Design review of a minibinder against the iron-sulfur cluster repair protein Ric

The target was Ric, an iron-sulfur cluster repair di-iron protein from Erysipelotrichaceae. Its sequence was: MTIKEYIQEHQERLDLYTKAIVKAHGQHHPEVYEVRELYKEIEMRSLHDQDVQQALTKLKTVTSDFAVPSDVCQTFLQTYEMLGELAEIAASERQSAC

The starting design was a helical minibinder of 93 residues: NPTPEEIERNVRILGEFFAYIMIVKKAIAKSEDPRQGRELSRETIRGHIRTLEWILAEAKKLEGITDEDVVALRVVVVNSATEVLSLLRRKLQ

Folding the sequences together gives this model.
Amino acid sequence: MTIKEYIQEHQERLDLYTKAIVKAHGQHHPEVYEVRELYKEIEMRSLHDQDVQQALTKLKTVTSDFAVPSDVCQTFLQTYEMLGELAEIAASERQSAC
Amino acid sequence: NPTPEEIERNVRILGEFFAYIMIVKKAIAKSEDPRQGRELSRETIRGHIRTLEWILAEAKKLEGITDEDVVALRVVVVNSATEVLSLLRRKLQ
Repeated sequence: MTIKEYIQEHQERLDLYTKAIVKAHGQHHPEVYEVRELYKEIEMRSLHDQDVQQALTKLKTVTSDFAVPSDVCQTFLQTYEMLGELAEIAASERQSAC
Repeated sequence: NPTPEEIERNVRILGEFFAYIMIVKKAIAKSEDPRQGRELSRETIRGHIRTLEWILAEAKKLEGITDEDVVALRVVVVNSATEVLSLLRRKLQ
């Protein structure tokens, strides 16, 4: 599975969920604004066959390696799980390209 | 189509639902603290279940509203209420 295929399959949910955690948690977890922006950048670059590695690296940093805070909801958890899967696919895609 | 006033009211209500859900989730986590946790009484658990069931039903009535804030907050409320309901129901078994 490629990054593009994952995004094409999950785009509606990822777009909704990254928006949702901004609305629900943006005040107490302001980093989610950047998470949303970085996801939308990755979405755009992937769908146009552009490199996503810089944005993925920033995403990993901003999320502290997709660590879920203890004071957040299930939607936040599921969002970070999907973004973590995206990062894992990116690592596998590099290996498979050879 | 809902008016701006109806949308604002629904956003406020959904926010209040979310705040309640998170309070209950924190109470569950505190009750499970091995150092100082005290179990929630069955009466308290049943009260939260009734309230969360009502919250879930109210949030689902908003399913047709397409405003982006309502859609986003509704998904948060439904997901978190469903999770917390599952946790509370398990405690009654």

The site joined two stretches of the target: a helical face from Leu16 to His25, and a loop leading into another helix, from Asp71 to Gln78. All structures and binding effects described here were predicted by computation, not measured.

At the start, the binder's first helix set Phe18 against target Ala24, His25 and Cys73, and Met22 against Val72 and Cys73, while Lys25 hydrogen bonded to the backbone of target Val72. On the binder's third helix, Glu68 and Asp69 formed salt bridges with target Lys19 and Lys23, respectively. Binder Ala72, Val75 and Val76 together covered target Leu16, Tyr17, Ala20, Ala24 and Thr75. Further along, binder Asn79 hydrogen bonded to target Tyr17 and Thr75, and Glu83 lay against target Gln74. In each round, a script made changes to the reference, meaning the best binder so far.

The first round introduced Thr51Ile in the second helix, and the model found the variant less likely to bind than the starting design. Neither residue kept a consistent contact with the target, although the binder took up a different pose. The contacts did not explain the loss, and threonine stayed.

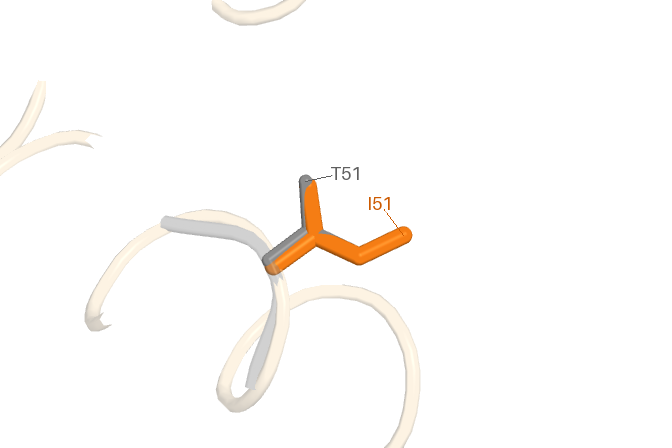
Thr51Ile with the old binder laid onto the new pose, the old side chain gray and the new one orange; target residues, blue in close-ups, are too distant to appear. Each close-up shows one of several predicted models, with close polar atoms joined by dashes; the text goes by what most predictions agree on, which may be fewer bonds.

Ala72Ile, in the third helix, made the design more likely to bind, by the model. Alanine had reached only target Ala20, whereas isoleucine also lay against Lys19 and Lys23. The larger side chain probably suited the hydrocarbon stems of these lysines, enough to outweigh the packing lost between binder Val75 and target Leu16 and between binder Val76 and target Ala20. This variant became the reference.

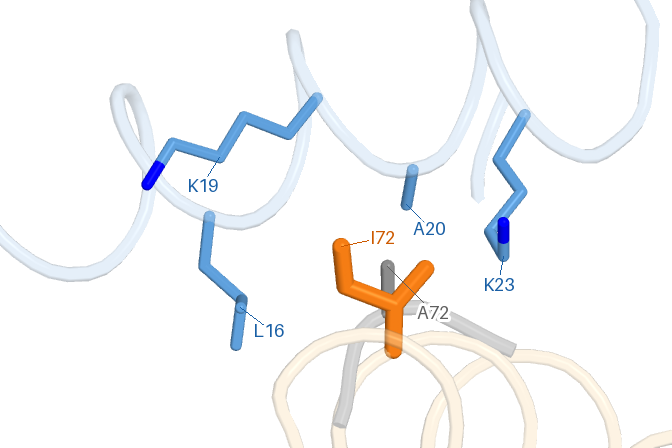
Ala72Ile with target Leu16, Lys19, Ala20 and Lys23.

Met22Phe and Ser80Val together left the design far less likely to bind in the prediction, and were dropped. Binder Met22 had rested on target Val72 and Cys73, with Ser80 just grazing Cys73 and Gln74. The variant could not be placed reliably. A rigid ring or a branched valine may have crowded this loop region, but the two effects could not be separated.

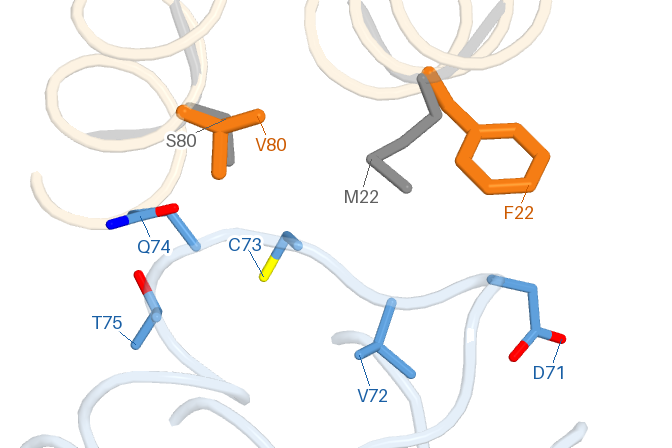
Met22Phe and Ser80Val laid onto the earlier pose, with target Asp71 through Thr75.

With Glu83Thr, the modelled likelihood of binding was about the same, and the reference kept its glutamate. Threonine lay against target Gln74 as glutamate had, suggesting that this contact needed neither a negative charge nor a long side chain.

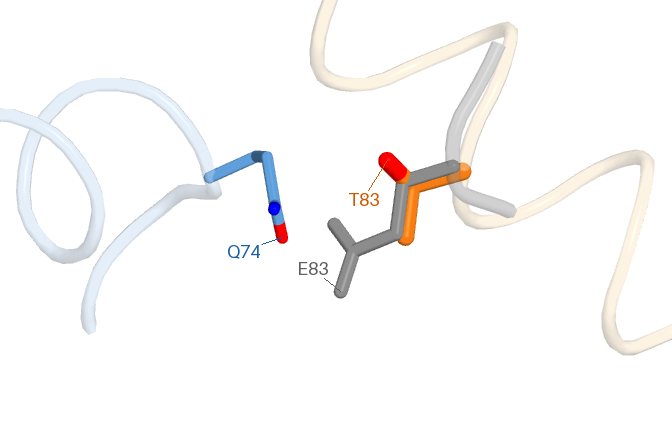
Glu83Thr beside target Gln74.

The next round tested Phe18Met, which the model judged far less likely to bind. The ring had spanned target Ala24, His25 and Cys73, linking both stretches of the site, and with methionine no dependable pose emerged. A flexible chain, though also hydrophobic, apparently could not replace that broad, flat surface. Phenylalanine was retained.

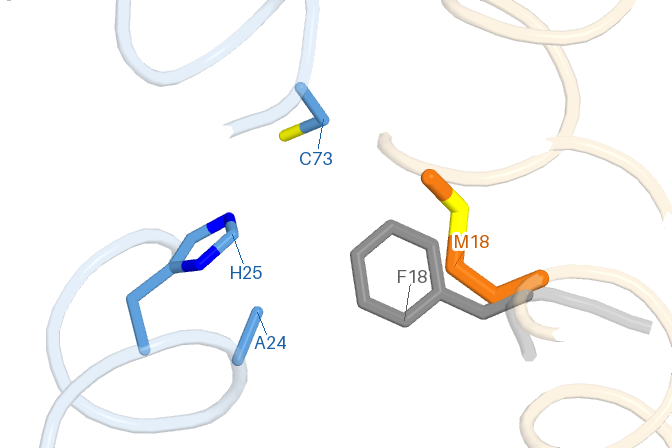
Phe18Met with target Ala24, His25 and Cys73.

Pairing Lys25Arg with Asp69Pro made predicted binding far less likely, so neither was kept. The reference had a hydrogen bond from Lys25 to the backbone of target Val72 and a salt bridge from Asp69 to target Lys23; the variant's placement was uncertain. Proline removed the charge and may have disturbed the third helix, though arginine could also have fitted the loop poorly.

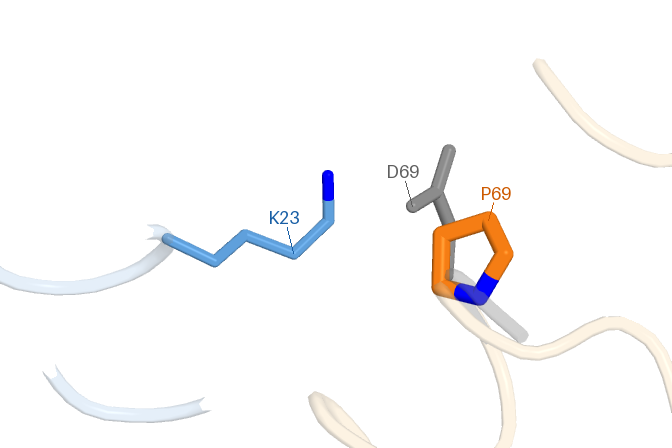
Asp69Pro laid onto the earlier pose, beside target Lys23.

A variant carrying Lys25Glu and Ser80Leu was far less likely to bind, by the model, and was set aside. It had no trustworthy pose from which to read contacts. Glutamate could not donate the hydrogen bond that lysine had offered the backbone of target Val72, and leucine may have been too large where serine had skimmed target Cys73 and Gln74. Either could have caused the loss.

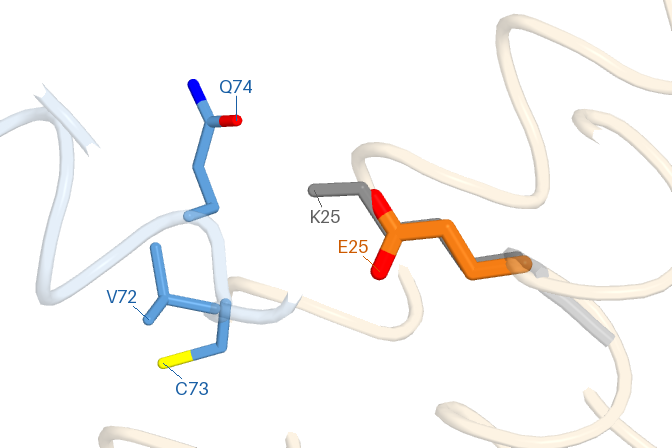
Lys25Glu laid onto the earlier pose, with target Val72, Cys73 and Gln74.

Gly15Tyr and Val76Leu came next, and the model rated the design far more likely to bind. Binder Val76 had only brushed target Ala20, Ala24, Cys73 and Thr75, while leucine settled against both alanines and the threonine. Its extra reach plausibly filled the space over these small residues. Binder Tyr15 made a glancing contact with target Lys23 where glycine had no stable one, and replacing glycine may also have steadied the first helix. The gain belonged to the pair, and both entered the reference.

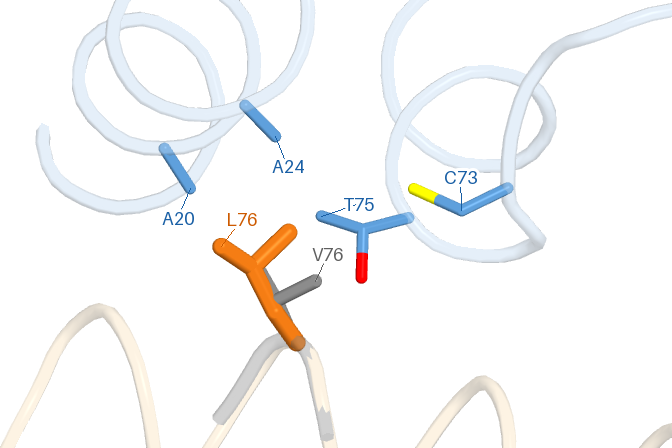
Val76Leu with target Ala20, Ala24, Cys73 and Thr75.

Glu83Gly lowered the computed likelihood of binding and was not adopted. The contact with target Gln74 disappeared, as did the packing of binder Glu68 against target Lys19. Since threonine had been tolerated, position 83 seemed to need some side chain against Gln74, although glycine's flexibility may also have loosened the helix.

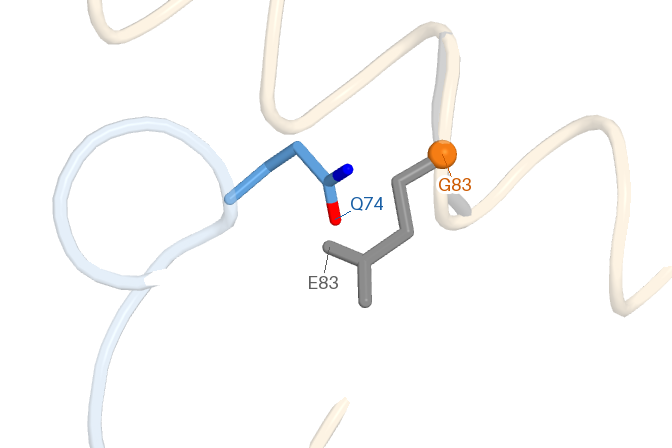
Glu83Gly beside target Gln74.

After Val75Ala, the design was predicted to be less likely to bind. Valine had packed against target Tyr17, but alanine only grazed Leu16 and Thr75. Binder Asn79 lost its hydrogen bond to target Tyr17 and gained one to Gln78, while binder Glu68 and Val71 stopped packing against target Lys19 and Leu16. Valine's bulk probably helped seat this length of helix, and it stayed.

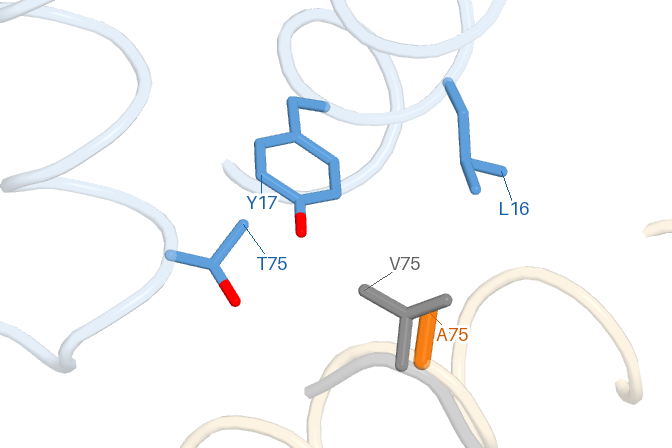
Val75Ala with target Leu16, Tyr17 and Thr75.

One round combined Tyr15Phe, Phe18Arg and Glu83Pro, giving a design the model considered far less likely to bind. Binder positions 15 and 83 lost touch with target Lys23 and Gln74. Arg18 scarcely reached target Ala24, where the ring had covered Ala24 and Cys73, and binder Met22 came away from Val72 and Cys73. A charge on a nonpolar patch and a proline within a helix were both plausible causes. None of the changes was carried forward.

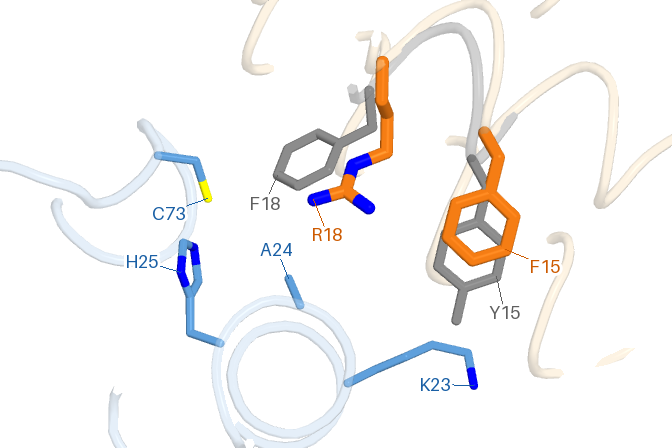
Phe18Arg and Tyr15Phe with target Lys23, Ala24, His25 and Cys73.

With Asn79Tyr and Glu83Thr, modelled binding became far less likely, and the reference stood. Tyrosine lay against target Gln74, Thr75 and Gln78 and hydrogen bonded to Gln78, but gave up asparagine's bonds to Tyr17 and Thr75. Binder Thr83 hardly met Gln74, and Glu68 and Val71 lost their packing against target Lys19 and Leu16. Glu83Thr alone had been neutral in an earlier reference, which pointed to the tyrosine as the likelier cause.

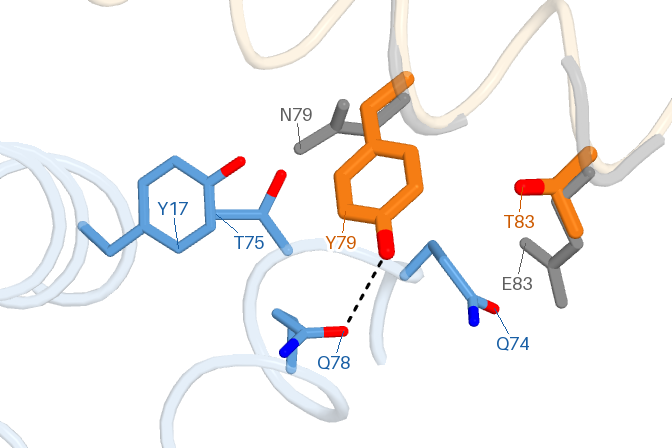
Asn79Tyr and Glu83Thr with target Tyr17, Gln74, Thr75 and Gln78.

Asp69Tyr, Val75Met and Glu83Asn were tried together, and by the model the result was far less likely to bind. The original residues had supplied a salt bridge to target Lys23 and packing against Tyr17 and Gln74. The variant could not be positioned with confidence and was discarded. As with Asp69Pro, losing the salt bridge may have mattered, but the accompanying changes left this unresolved.

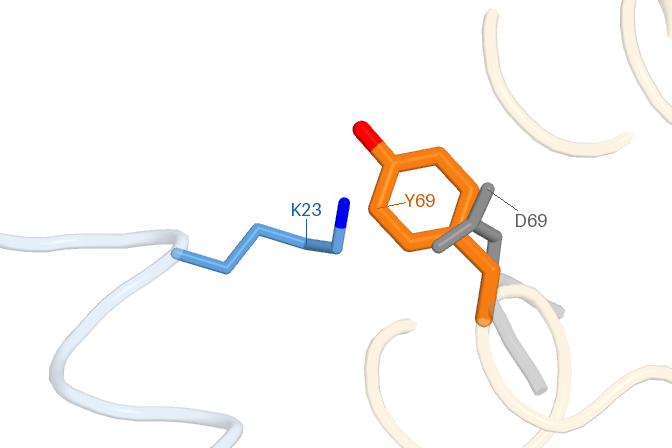
Asp69Tyr laid onto the earlier pose, beside target Lys23.

The combination of Lys30Glu, Arg35Glu and Leu73Ala was more likely to bind, according to the model, and became the reference. Binder positions 30, in the first helix, and 35, in a loop, had no lasting target contact before or after. Leu73 had leaned on target Lys23, and alanine gave that up, so the contacts did not explain the gain. A more negative binder might have suited the site's lysines, but no variant tested this separately.

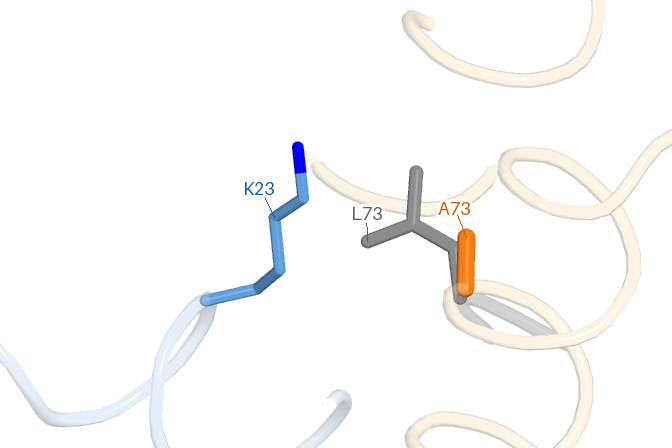
Leu73Ala beside target Lys23.

Asn79Ser made the design less likely to bind in the model. Asparagine had hydrogen bonded to target Tyr17 and Thr75 while resting on Gln74, whereas serine made only faint contact with Gln74, Thr75 and Gln78. Although polar, it was probably too short to bridge the two stretches of the site, and it was not kept.

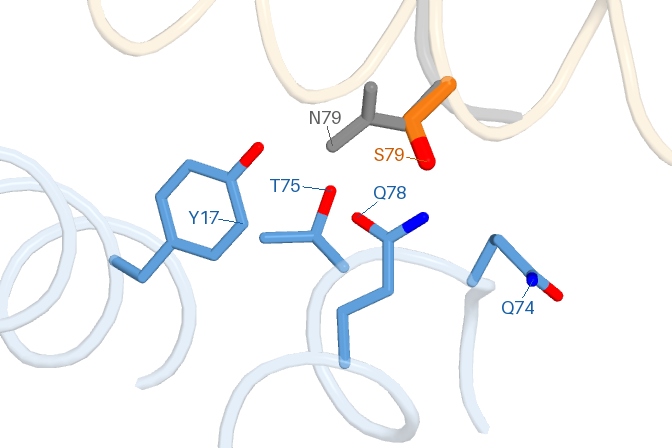
Asn79Ser with target Tyr17, Gln74, Thr75 and Gln78.

At the same position, Asn79Gln reduced the predicted likelihood of binding. Glutamine preserved the hydrogen bonds to target Tyr17 and Thr75, added one to Gln78, and packed against Tyr17 and Gln74, so the contacts gave no clear reason. The longer, more flexible chain may have been costlier to hold in place. Asparagine remained.

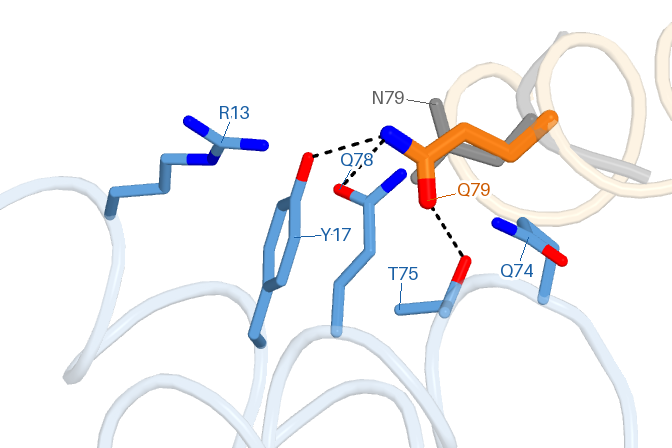
Asn79Gln with target Arg13, Tyr17, Gln74, Thr75 and Gln78.

When Gln36Leu was paired with Leu76Val, the model found binding less likely, and both were dropped. Binder position 36, in a loop, made no consistent target contact in either form. Val76 kept target Ala24 but lost leucine's packing against Ala20 and Thr75, while binder Phe18 and Ile72 gained contacts with target His25 and Leu16. The result supported the value of leucine's reach without isolating it.

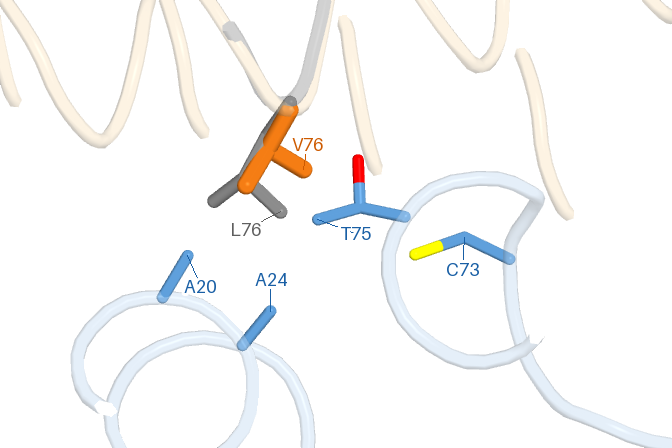
Leu76Val with target Ala20, Ala24, Cys73 and Thr75.

Val71Arg and Val75Met yielded a design that was less likely to bind, by the model, leaving the reference unchanged. Binder position 71 traded packing against target Leu16 for a salt bridge with Glu12. Met75 reached target Leu16 as well as Tyr17, and binder Ile72 also met Leu16, but Asn79 no longer rested on target Gln74. The new contacts may have shifted the helix unfavorably, though neither change could be singled out.

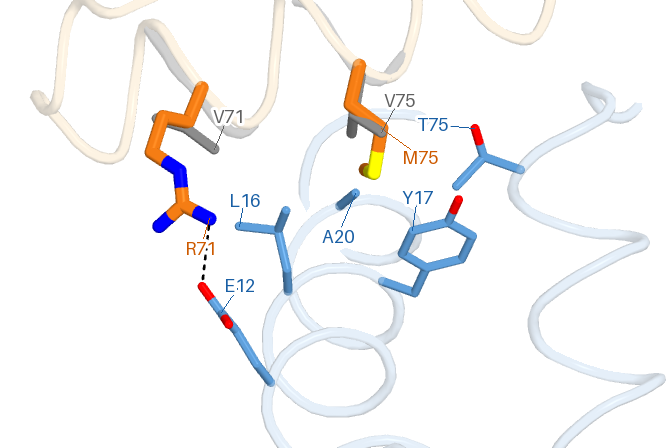
Val75Met and Val71Arg with target Glu12, Leu16, Tyr17, Ala20 and Thr75.

The best design overall carried Gly15Tyr, Lys30Glu, Arg35Glu, Ala72Ile, Leu73Ala and Val76Leu. By the model it was far more likely to bind than the starting design, and its interface was predicted with confidence. Its sequence was: NPTPEEIERNVRILYEFFAYIMIVKKAIAESEDPEQGRELSRETIRGHIRTLEWILAEAKKLEGITDEDVVIARVLVVNSATEVLSLLRRKLQ

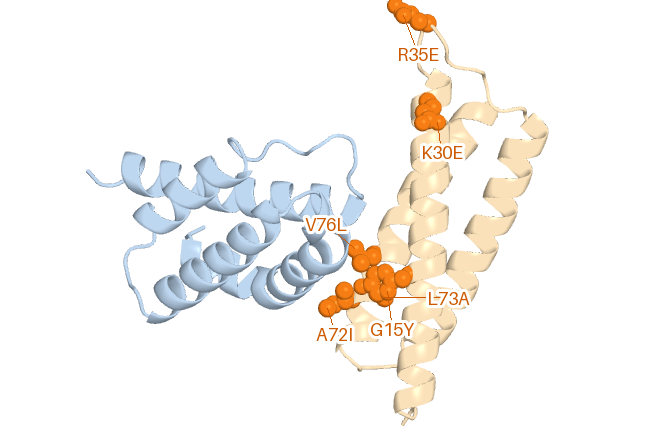
The whole final complex, with the target pale blue, the binder pale orange and the side chains that differ from the start as orange spheres.

The predictions favored a binder whose third helix laid substantial aliphatic side chains across the target's helical face: Ile72 against Lys19 and Ala20, Leu76 over Ala20, Ala24 and Thr75, and Val71 and Val75 against Leu16 and Tyr17. Single changes showed alanine to be poorer at 72 and 75, while the case for Leu76 rested on paired changes. On the first helix, the predictions favored an aromatic Phe18 over target Ala24 and Cys73, with flexible Met22 retained beside it on the loop.

Polar residues bordered this core. Binder Asn79, bridging target Tyr17 and Thr75, was preferred to both serine and glutamine, and either glutamate or threonine served at 83 against target Gln74. The best design also kept acidic Glu68 and Asp69 opposite target Lys19 and Lys23, and Lys25 as a donor to the backbone of target Val72, though none of these was tested alone.

The predictions argued against methionine at binder position 18, glycine at 83 and isoleucine at 51. Less directly, from combined changes, they discouraged prolines in the third helix, arginine at 18 or 71, replacement of Lys25 or Asp69, and bulkier residues at 22, 75, 79 or 80.